The target was a DUF4286 domain-containing protein from Chitinophagaceae.

Target sequence: MLIYNVTTKIEASLAQQWLLWMQTEHIPAVMATGCFTDYKMVRLLDLDESEGPTYATQYTAAERGDYEDYLQRYAVDLRDAAFKRWGNSFISFRSLMEVIA

Starting nanobody, numbered sequentially along the chain: QVQLVESGGGLVQAGGSLRLSCAASGRTSGIEAMGWFRQAPGKEREIVGAINFIRGRAYYADSVRGRVTISRDYAQNTVYLQMNSLKPEDTAVYYCAAIELTRSSTSSGTTIQNYWGQGTQVTVSS

Modelled complex:
């Protein structure tokens, strides 16, 4: 079982709009791909927020094949849609994690 | 375009069940998923669940997991939301949505298009 983690820093003035967009549009679109079984979104605390708050959105994939399908069929399109909407207002870092416990 | 028509909403007592229907018509060939959202008074619209047509996998929000099931009638282009063990906090307007994941032919990137139904009221009395 894998977690696809997307850590995003977003400009403070846009964070509320971005959170609404994430919950009403982007996360639903990612989940609608069928590649992930669940998600969790959290705010990272105790960080330098001078350039905006940081959030992590974590998608659970049942198998590596599900994650690889997401990368091949959907990831570029969904990343491009996010960049088209928000441009330089956010920076994202991605990591793939294995669930140990 | 795609047209979504919802039905099955109404008033029900707590502990009861309802089945919502969403029929899709028009240019449906590009739709990869359909789902249900809800909006309670004074709250933001939230996903209830979605089903992917290619992979066959359904997703359910934690607030309804174990109490709802999404199913599809391929012959009728219809998606159902079966809701059981209803609670007063399930009271909301329920919207059907269709998600079309399309790639732009330009170099500017990908467009995600969502189609929405009109909404159907579900009211759960205590």
């Amino acid at each position: 079982m894998l977690i696809y983690n997307v850590t995003t820093k977003i400009e403070a003035s846009l964070a509320q709009q971005w959170l609404l967009w994430m919950q009403t549009e982007h996360i639903p679109a990612v989940m609608a791909t069928g590649c992930f079984t669940d998600y969790k979104m959290v705010r990272l605390l105790d960080l330098d927020e001078s350039e905006g708050p940081t959030y992590a959105t974590q998608y659970t994939a049942a198998e590596r094949g599900d994650y690889e399908d997401y990368l091949q069929r959907y990831a570029v399109d969904l990343r491009d849609a996010a960049f088209k909407r928000w441009g330089n207002s956010f920076i994202s870092f991605r990591s793939l994690m294995e669930v140990i416990a | 375009q795609v047209q979504l028509v919802e039905s099955g909403g109404g008033l029900v007592q707590a502990g009861g069940s309802l089945r919502l229907s969403c029929a899709a018509s028009g240019r449906t060939s590009g739709i990869e998923a359909m789902g249900w959202f809800r909006q309670a008074p004074g709250k933001e619209r939230e996903i209830v669940g979605a089903i992917n047509f290619i992979r066959g996998r359904a997703y359910y929000a934690d607030s309804v997991r174990g109490r709802v099931t999404i199913s599809r009638d391929y012959a009728q282009n219809t998606v159902y939301l079966q809701m059981n063990s209803l609670k007063p906090e399930d009271t909301a307007v329920y919207y059907c949505a269709a998600i079309e994941l399309t790639r732009s032919s330009t170099s500017s990137g990908t467009t995600i298009q969502n189609y929405w139904g009109q909404g159907t009221q579900v009211t759960v009395s205590s």

All structures and effects on binding described here were computed predictions, and none was measured.

The first variant carried Y59S, in the binder's CDR2, and the predicted change in binding was a decrease. Y59 had rested against M31, D38 and Y39 of the target, whereas with serine the binder could not be placed reliably. Serine is probably too short to cover a patch that suits a broad aromatic ring. The starting nanobody remained the best design so far.

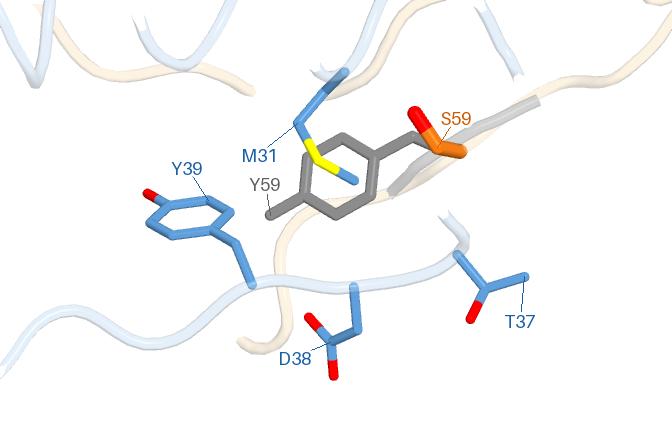
Y59S laid onto the earlier design's pose, with the old side chain in gray, the new one in orange and target M31, T37, D38 and Y39 in blue. Throughout, dashed lines are the polar contacts of just the one model drawn; the discussion ignores those that don't recur across predictions.

At the same position, Y59W was predicted to leave affinity about the same. Tryptophan kept the packing against target M31 and Y39, though not against D38. Together with the serine result, this suggested that a large ring mattered more here than the tyrosine's hydroxyl. The edit was not carried forward.

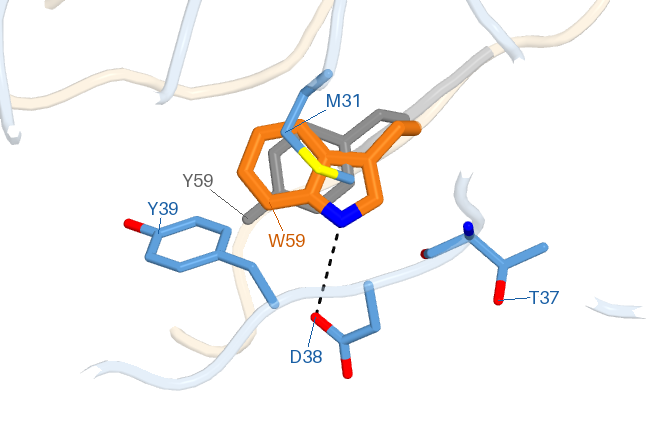
Y59W beside target M31, T37, D38 and Y39.

For the L101V variant, in CDR3, binding was expected to be far weaker than that of the best design so far. L101 had packed against target Y74, and no dependable binding arrangement emerged with valine. Both side chains are hydrophobic, but valine is shorter and branches next to the backbone, so it may have lacked the reach or constrained the loop differently. Leucine stayed.

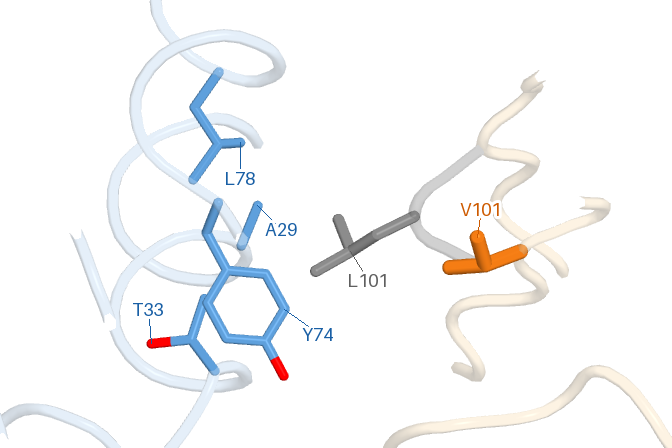
L101V laid onto the earlier design's pose, with target A29, T33, Y74 and L78.

With T110Y, further along CDR3, the binder was predicted to bind less tightly than the best design so far. T110 had hydrogen-bonded to target D77 and packed against it. Tyrosine still lay against D77, with a hydrogen bond now involving the backbone. So similar a set of contacts did not clearly explain the loss, although the ring's bulk may have been hard to accommodate. The edit was dropped.

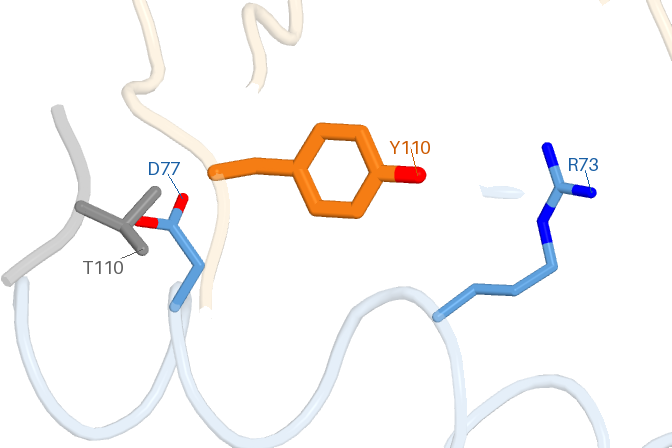
T110Y near target R73 and D77, with the old binder laid onto the new pose.

In the variant combining T110D and I112V, both in CDR3, the binder's modelled hold on the target was stronger. D110 gave up the threonine's contact with target D77 and found no regular partner. I112 had packed against target A29, L78 and A81, while the smaller valine only grazed A29 and L78. Binder L101, however, gained packing against target A29, so the loop may have settled more favorably as a whole. Neither edit could be credited alone, and both went forward in the new best design so far.

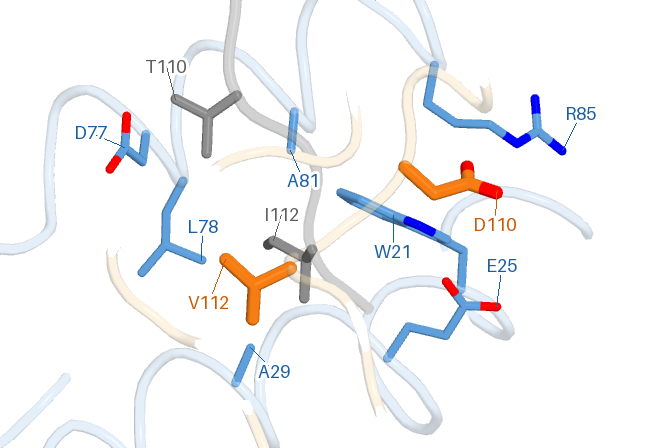
T110D and I112V, with target residues including A29, D77, L78 and A81.

The computed effect of N52D, in CDR2, was strongly negative. N52 had hydrogen-bonded to the backbone of target A32 and T33 and lain against T33 and G34, where a helix ends. With aspartate, the binder's placement became uncertain. The end of a helix exposes carbonyl oxygens, to which an asparagine amide can donate hydrogen bonds. A charged aspartate has nearly the same shape but cannot donate, which plausibly explained the loss. N52 was retained.

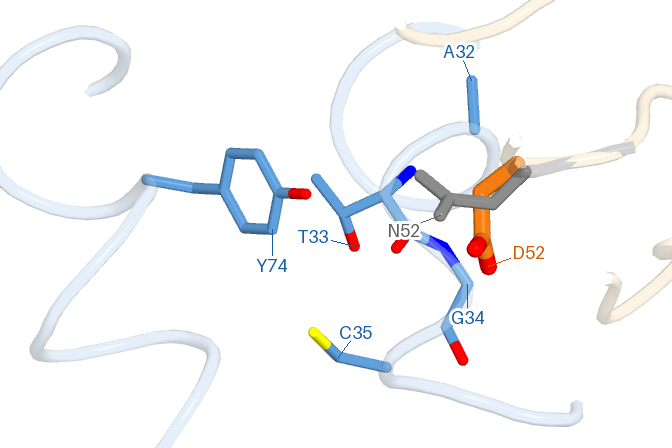
N52D laid onto the earlier design's pose, with target A32, T33, G34, C35 and Y74.

For N52F, the prediction was a large decrease in binding. The binder shifted, and F52 lay against target D80, F83 and K84, away from the asparagine's site. Binder A50, R55 and R57 lost their packing against target A32, C35 and G34, respectively. A bulky ring with no hydrogen-bond donor probably could not serve at the helix end, and its new contacts came with a disrupted CDR2 interface. The variant was set aside.

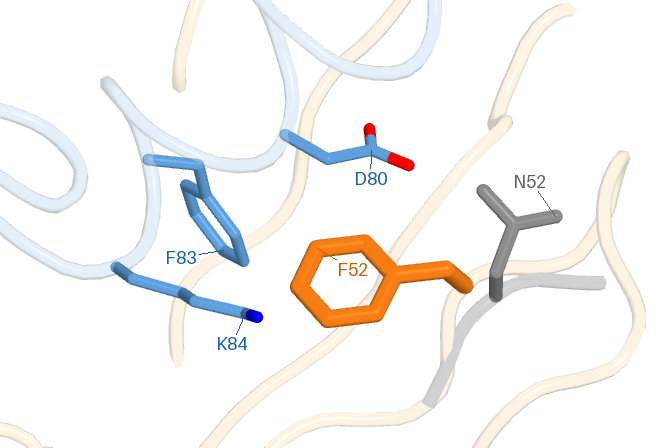
N52F with target D80, F83 and K84, the old binder laid onto the new pose.

The D110M edit, in CDR3, was predicted to compromise affinity severely. Where aspartate had had no regular partner, methionine packed against target Y74 and D77, and binder Y59 also regained target D38. Meanwhile, binder L101 lost its packing against target A29 and T33. As with tyrosine earlier, a larger side chain at 110 fared poorly, here perhaps by drawing the loop away from more useful contacts. D110 stayed.

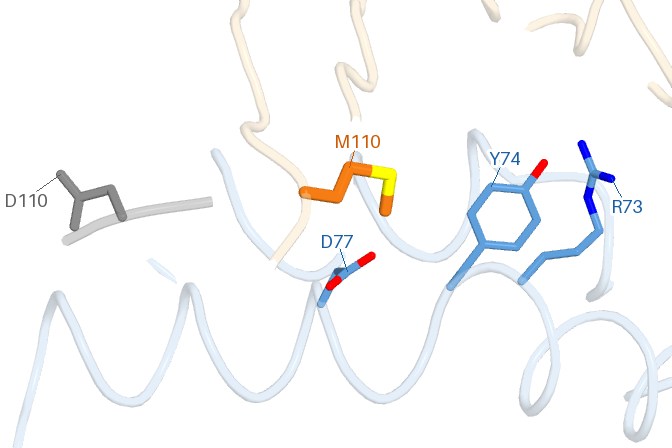
D110M near target R73, Y74 and D77, with the old binder laid onto the new pose.

For the variant with I99S and G109W, both in CDR3, binding was expected to be much weaker than that of the best design so far. I99 had packed against target A32, and G109 had just brushed target A81 and K84. The variant gave no trustworthy pose from which to read new contacts. Removing a hydrophobic side chain or replacing a flexible glycine with a large ring could each have done harm, but their effects could not be separated. Neither was kept.

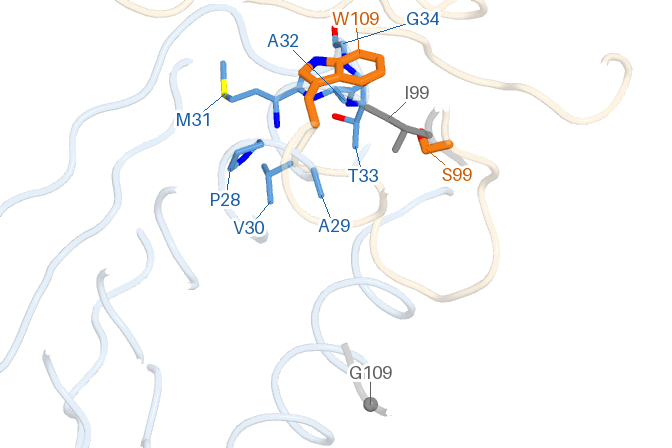
I99S and G109W laid onto the earlier design's pose, with target P28 through G34.

With T111G, in CDR3, the binder was predicted to bind far more tightly than the best design so far. T111 had made only glancing contact with target A81, and glycine made no lasting contact, so the contacts did not explain the gain. One possibility is that glycine, which allows backbone angles unfavorable to threonine, let the loop adopt its bound shape with less strain. This variant became the best design so far.

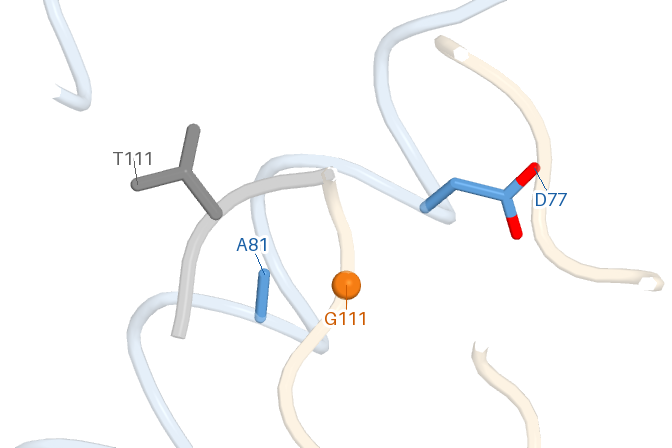
T111G near target D77 and A81, with the old binder laid onto the new pose.

In the N114F variant, near the end of CDR3, the binder's predicted hold was stronger. Asparagine had not engaged the target consistently, whereas phenylalanine lay against E25 and A29 on a target helix. The small alanine and the nonpolar stem of the glutamate probably offered a surface for the ring to cover. Elsewhere, binder N52 gained packing against target G34 and lost a hydrogen bond to target Y74, and binder I99 came away from target A32. N114F was carried forward.

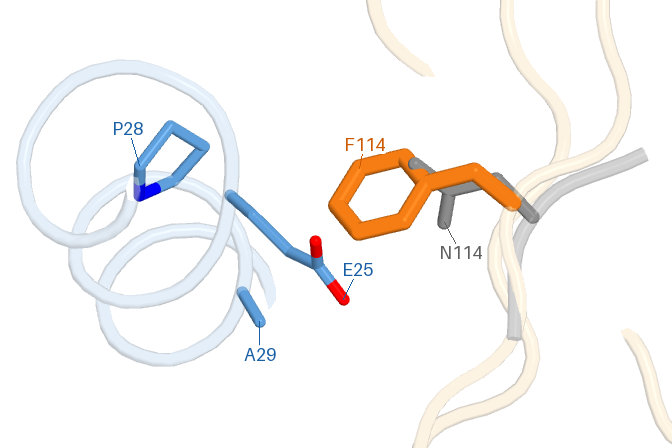
N114F beside target E25, P28 and A29.

The modelled effect of R57Y, in CDR2, was strongly negative. R57 had formed a salt bridge with target D66, hydrogen-bonded to the backbone of G34 and packed against G34 and T37. Tyrosine kept only the packing against G34. Binder N52 and L101 also lost packing against target G34 and A32, respectively. This site appeared to need arginine's combination of reach, positive charge and hydrogen-bond donors, and R57 was retained.

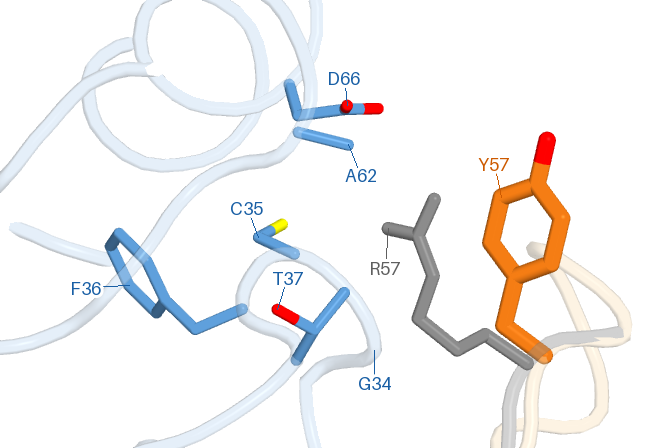
R57Y with target residues including G34, T37 and D66.

For F114I, the computed change in binding was a decrease. Isoleucine still met target E25 but no longer reached A29, and binder N52 and R57 lost packing against target G34 and T37, respectively. Hydrophobic character alone therefore seemed insufficient at 114, where the longer, flatter phenylalanine could span neighboring turns of the helix. F114 stayed.

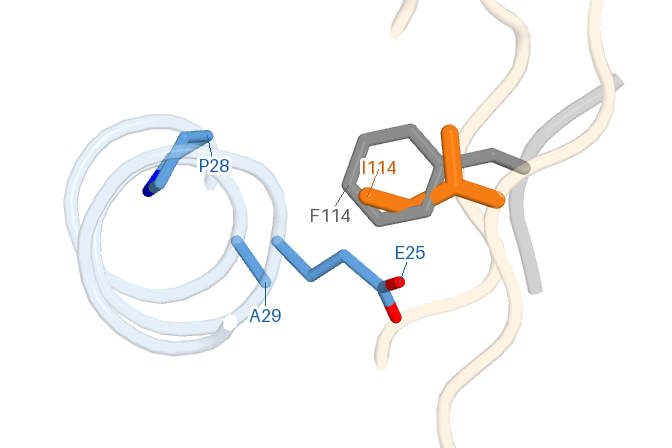
F114I beside target E25, P28 and A29.

Together, the CDR3 edits T102D and F114E were predicted to reduce affinity sharply. D102 lost the threonine's packing against target Y74, and E114 left target E25 and only skimmed A29. Binder V112 gained contact with target D77, but binder R103 came close to the like-charged target R73. In CDR2, N52 lost its hydrogen bond to the target A32 backbone, and R55 lost its bond and packing with target G34. Adding negative charges near target E25 and D77 may have been unfavorable, though neither edit could be blamed alone. Both were dropped.

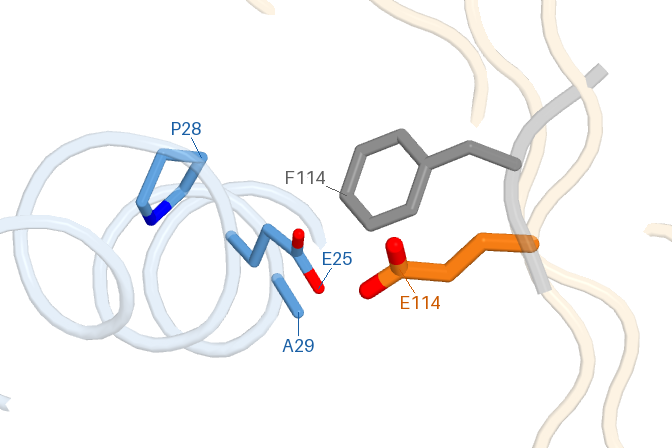
F114E beside target E25, P28 and A29.

For the T102Y variant, binding was expected to be on par with that of the best design so far. Tyrosine preserved the contact with target Y74 and added D77, which binder V112 also reached. In exchange, binder R103 lost its salt bridge with target D80, and binder N52 its packing against target G34. The gains and losses may have roughly cancelled, and T102 was kept.

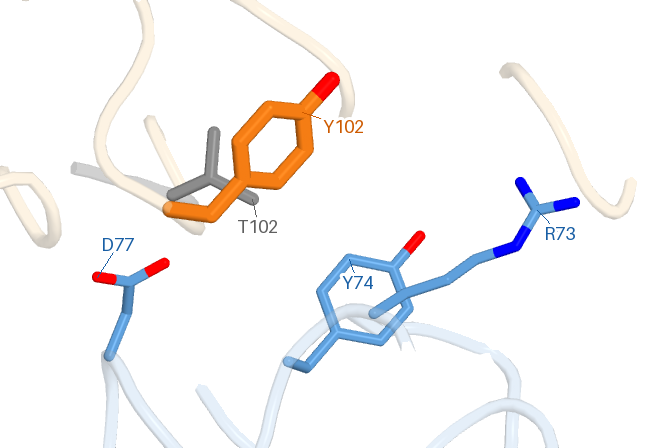
T102Y beside target R73, Y74 and D77.

With I54G, in CDR2, the binder was predicted to bind about as tightly as the best design so far. Removing the side chain ended its packing against target R73. Binder E32 also lost its hydrogen bond to target Y74, and binder N52 its packing against target G34. These contacts apparently contributed little, or the added flexibility made up for them. The edit was not adopted.

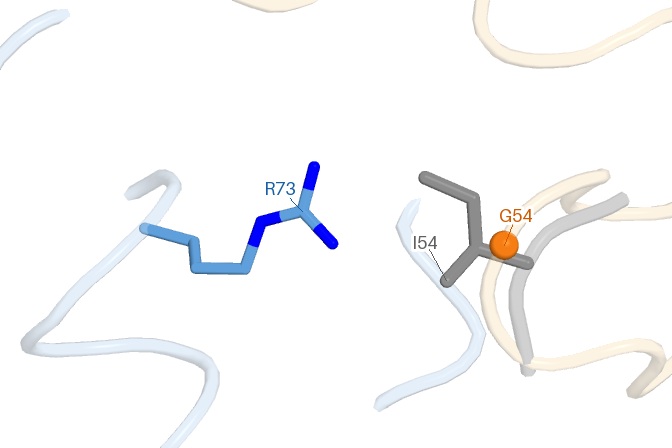
I54G beside target R73.

In the R103H variant, in CDR3, the binder's modelled hold was essentially unchanged. Histidine kept the backbone hydrogen bond to target D77 but lost the salt bridge with D80, and binder N52 again lost packing against target G34. A backbone bond can survive a change of side chain, and salt bridges exposed to water often add little, which may explain the tolerance. R103 remained.

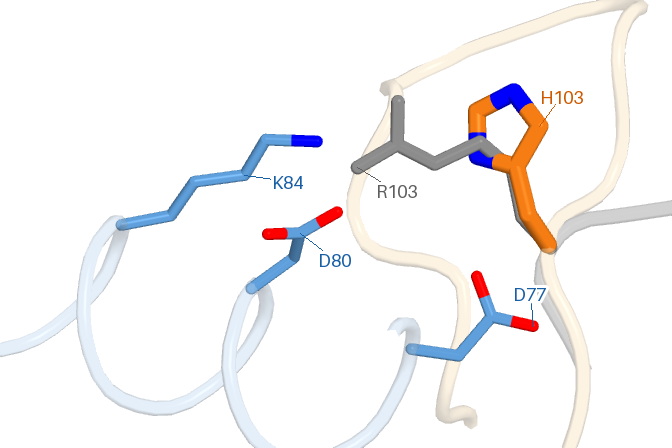
R103H with target D77, D80 and K84.

The predicted effect of Y59N in CDR2 together with R103P in CDR3 was strongly negative. N59 hydrogen-bonded to the backbone of target M31 and F36 and still touched M31, but lost Y39. P103 rested against target D77 without the former backbone hydrogen bond or the salt bridge to D80. Losing the ring at 59 had been costly before, and proline has no backbone NH to donate, so either edit or both could have been responsible. Neither was kept.

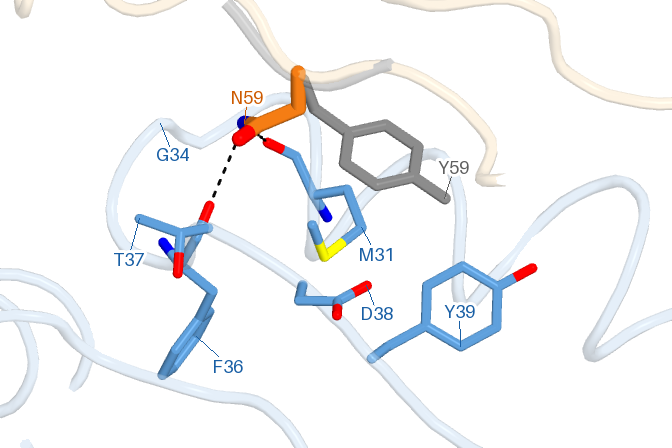
Y59N with target residues including M31, F36 and Y39.

The best design overall carried T110D, T111G, I112V and N114F. It was predicted to bind far better than the starting nanobody, and its interface was modelled with confidence.

Final sequence: QVQLVESGGGLVQAGGSLRLSCAASGRTSGIEAMGWFRQAPGKEREIVGAINFIRGRAYYADSVRGRVTISRDYAQNTVYLQMNSLKPEDTAVYYCAAIELTRSSTSSGDGVQFYWGQGTQVTVSS

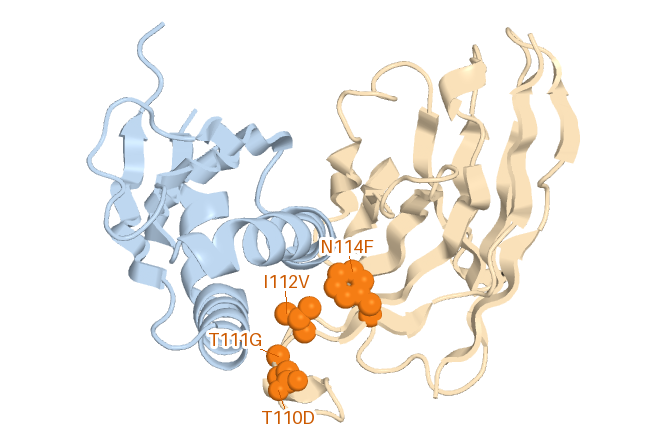
The whole final complex, with the target in pale blue, the binder in pale orange and the side chains that differ from the start as orange spheres.

The predictions favored a binder whose CDR2 offered hydrogen-bond donors to the target backbone from A32 to G34 and positive charge to nearby D66 and D69. That meant a small neutral amide at binder 52 and arginine at 57. Binder R55 made similar contacts to R57, though it was never edited. Position 59 was best served by an aromatic ring, tyrosine or tryptophan, over target M31 and Y39. The framework contacts, including binder F37 and I47 against target P28 and binder R65 with target D38, went untested.

In CDR3, the predictions favored leucine at 101, lying among target A29, A32, T33 and Y74, and phenylalanine at 114, across target E25 and A29. They also favored compact residues from 110 to 112: glycine at 111, flanked by the aspartate and valine that arrived together. In the final model, binder D110 formed a salt bridge with target K84, and binder V112 packed against target L78. Binder positions 54, 102 and 103 were more forgiving, accepting glycine, tyrosine and histidine, respectively.

The binder changes that the predictions disfavored were an acid or a bulky ring at 52, loss of the arginine at 57, a small polar residue at 59, shorter branched side chains at 101 and 114, and large ones at 110. The combinations I99S with G109W, T102D with F114E, and Y59N with R103P were also strongly disfavored, although each was judged only as a pair.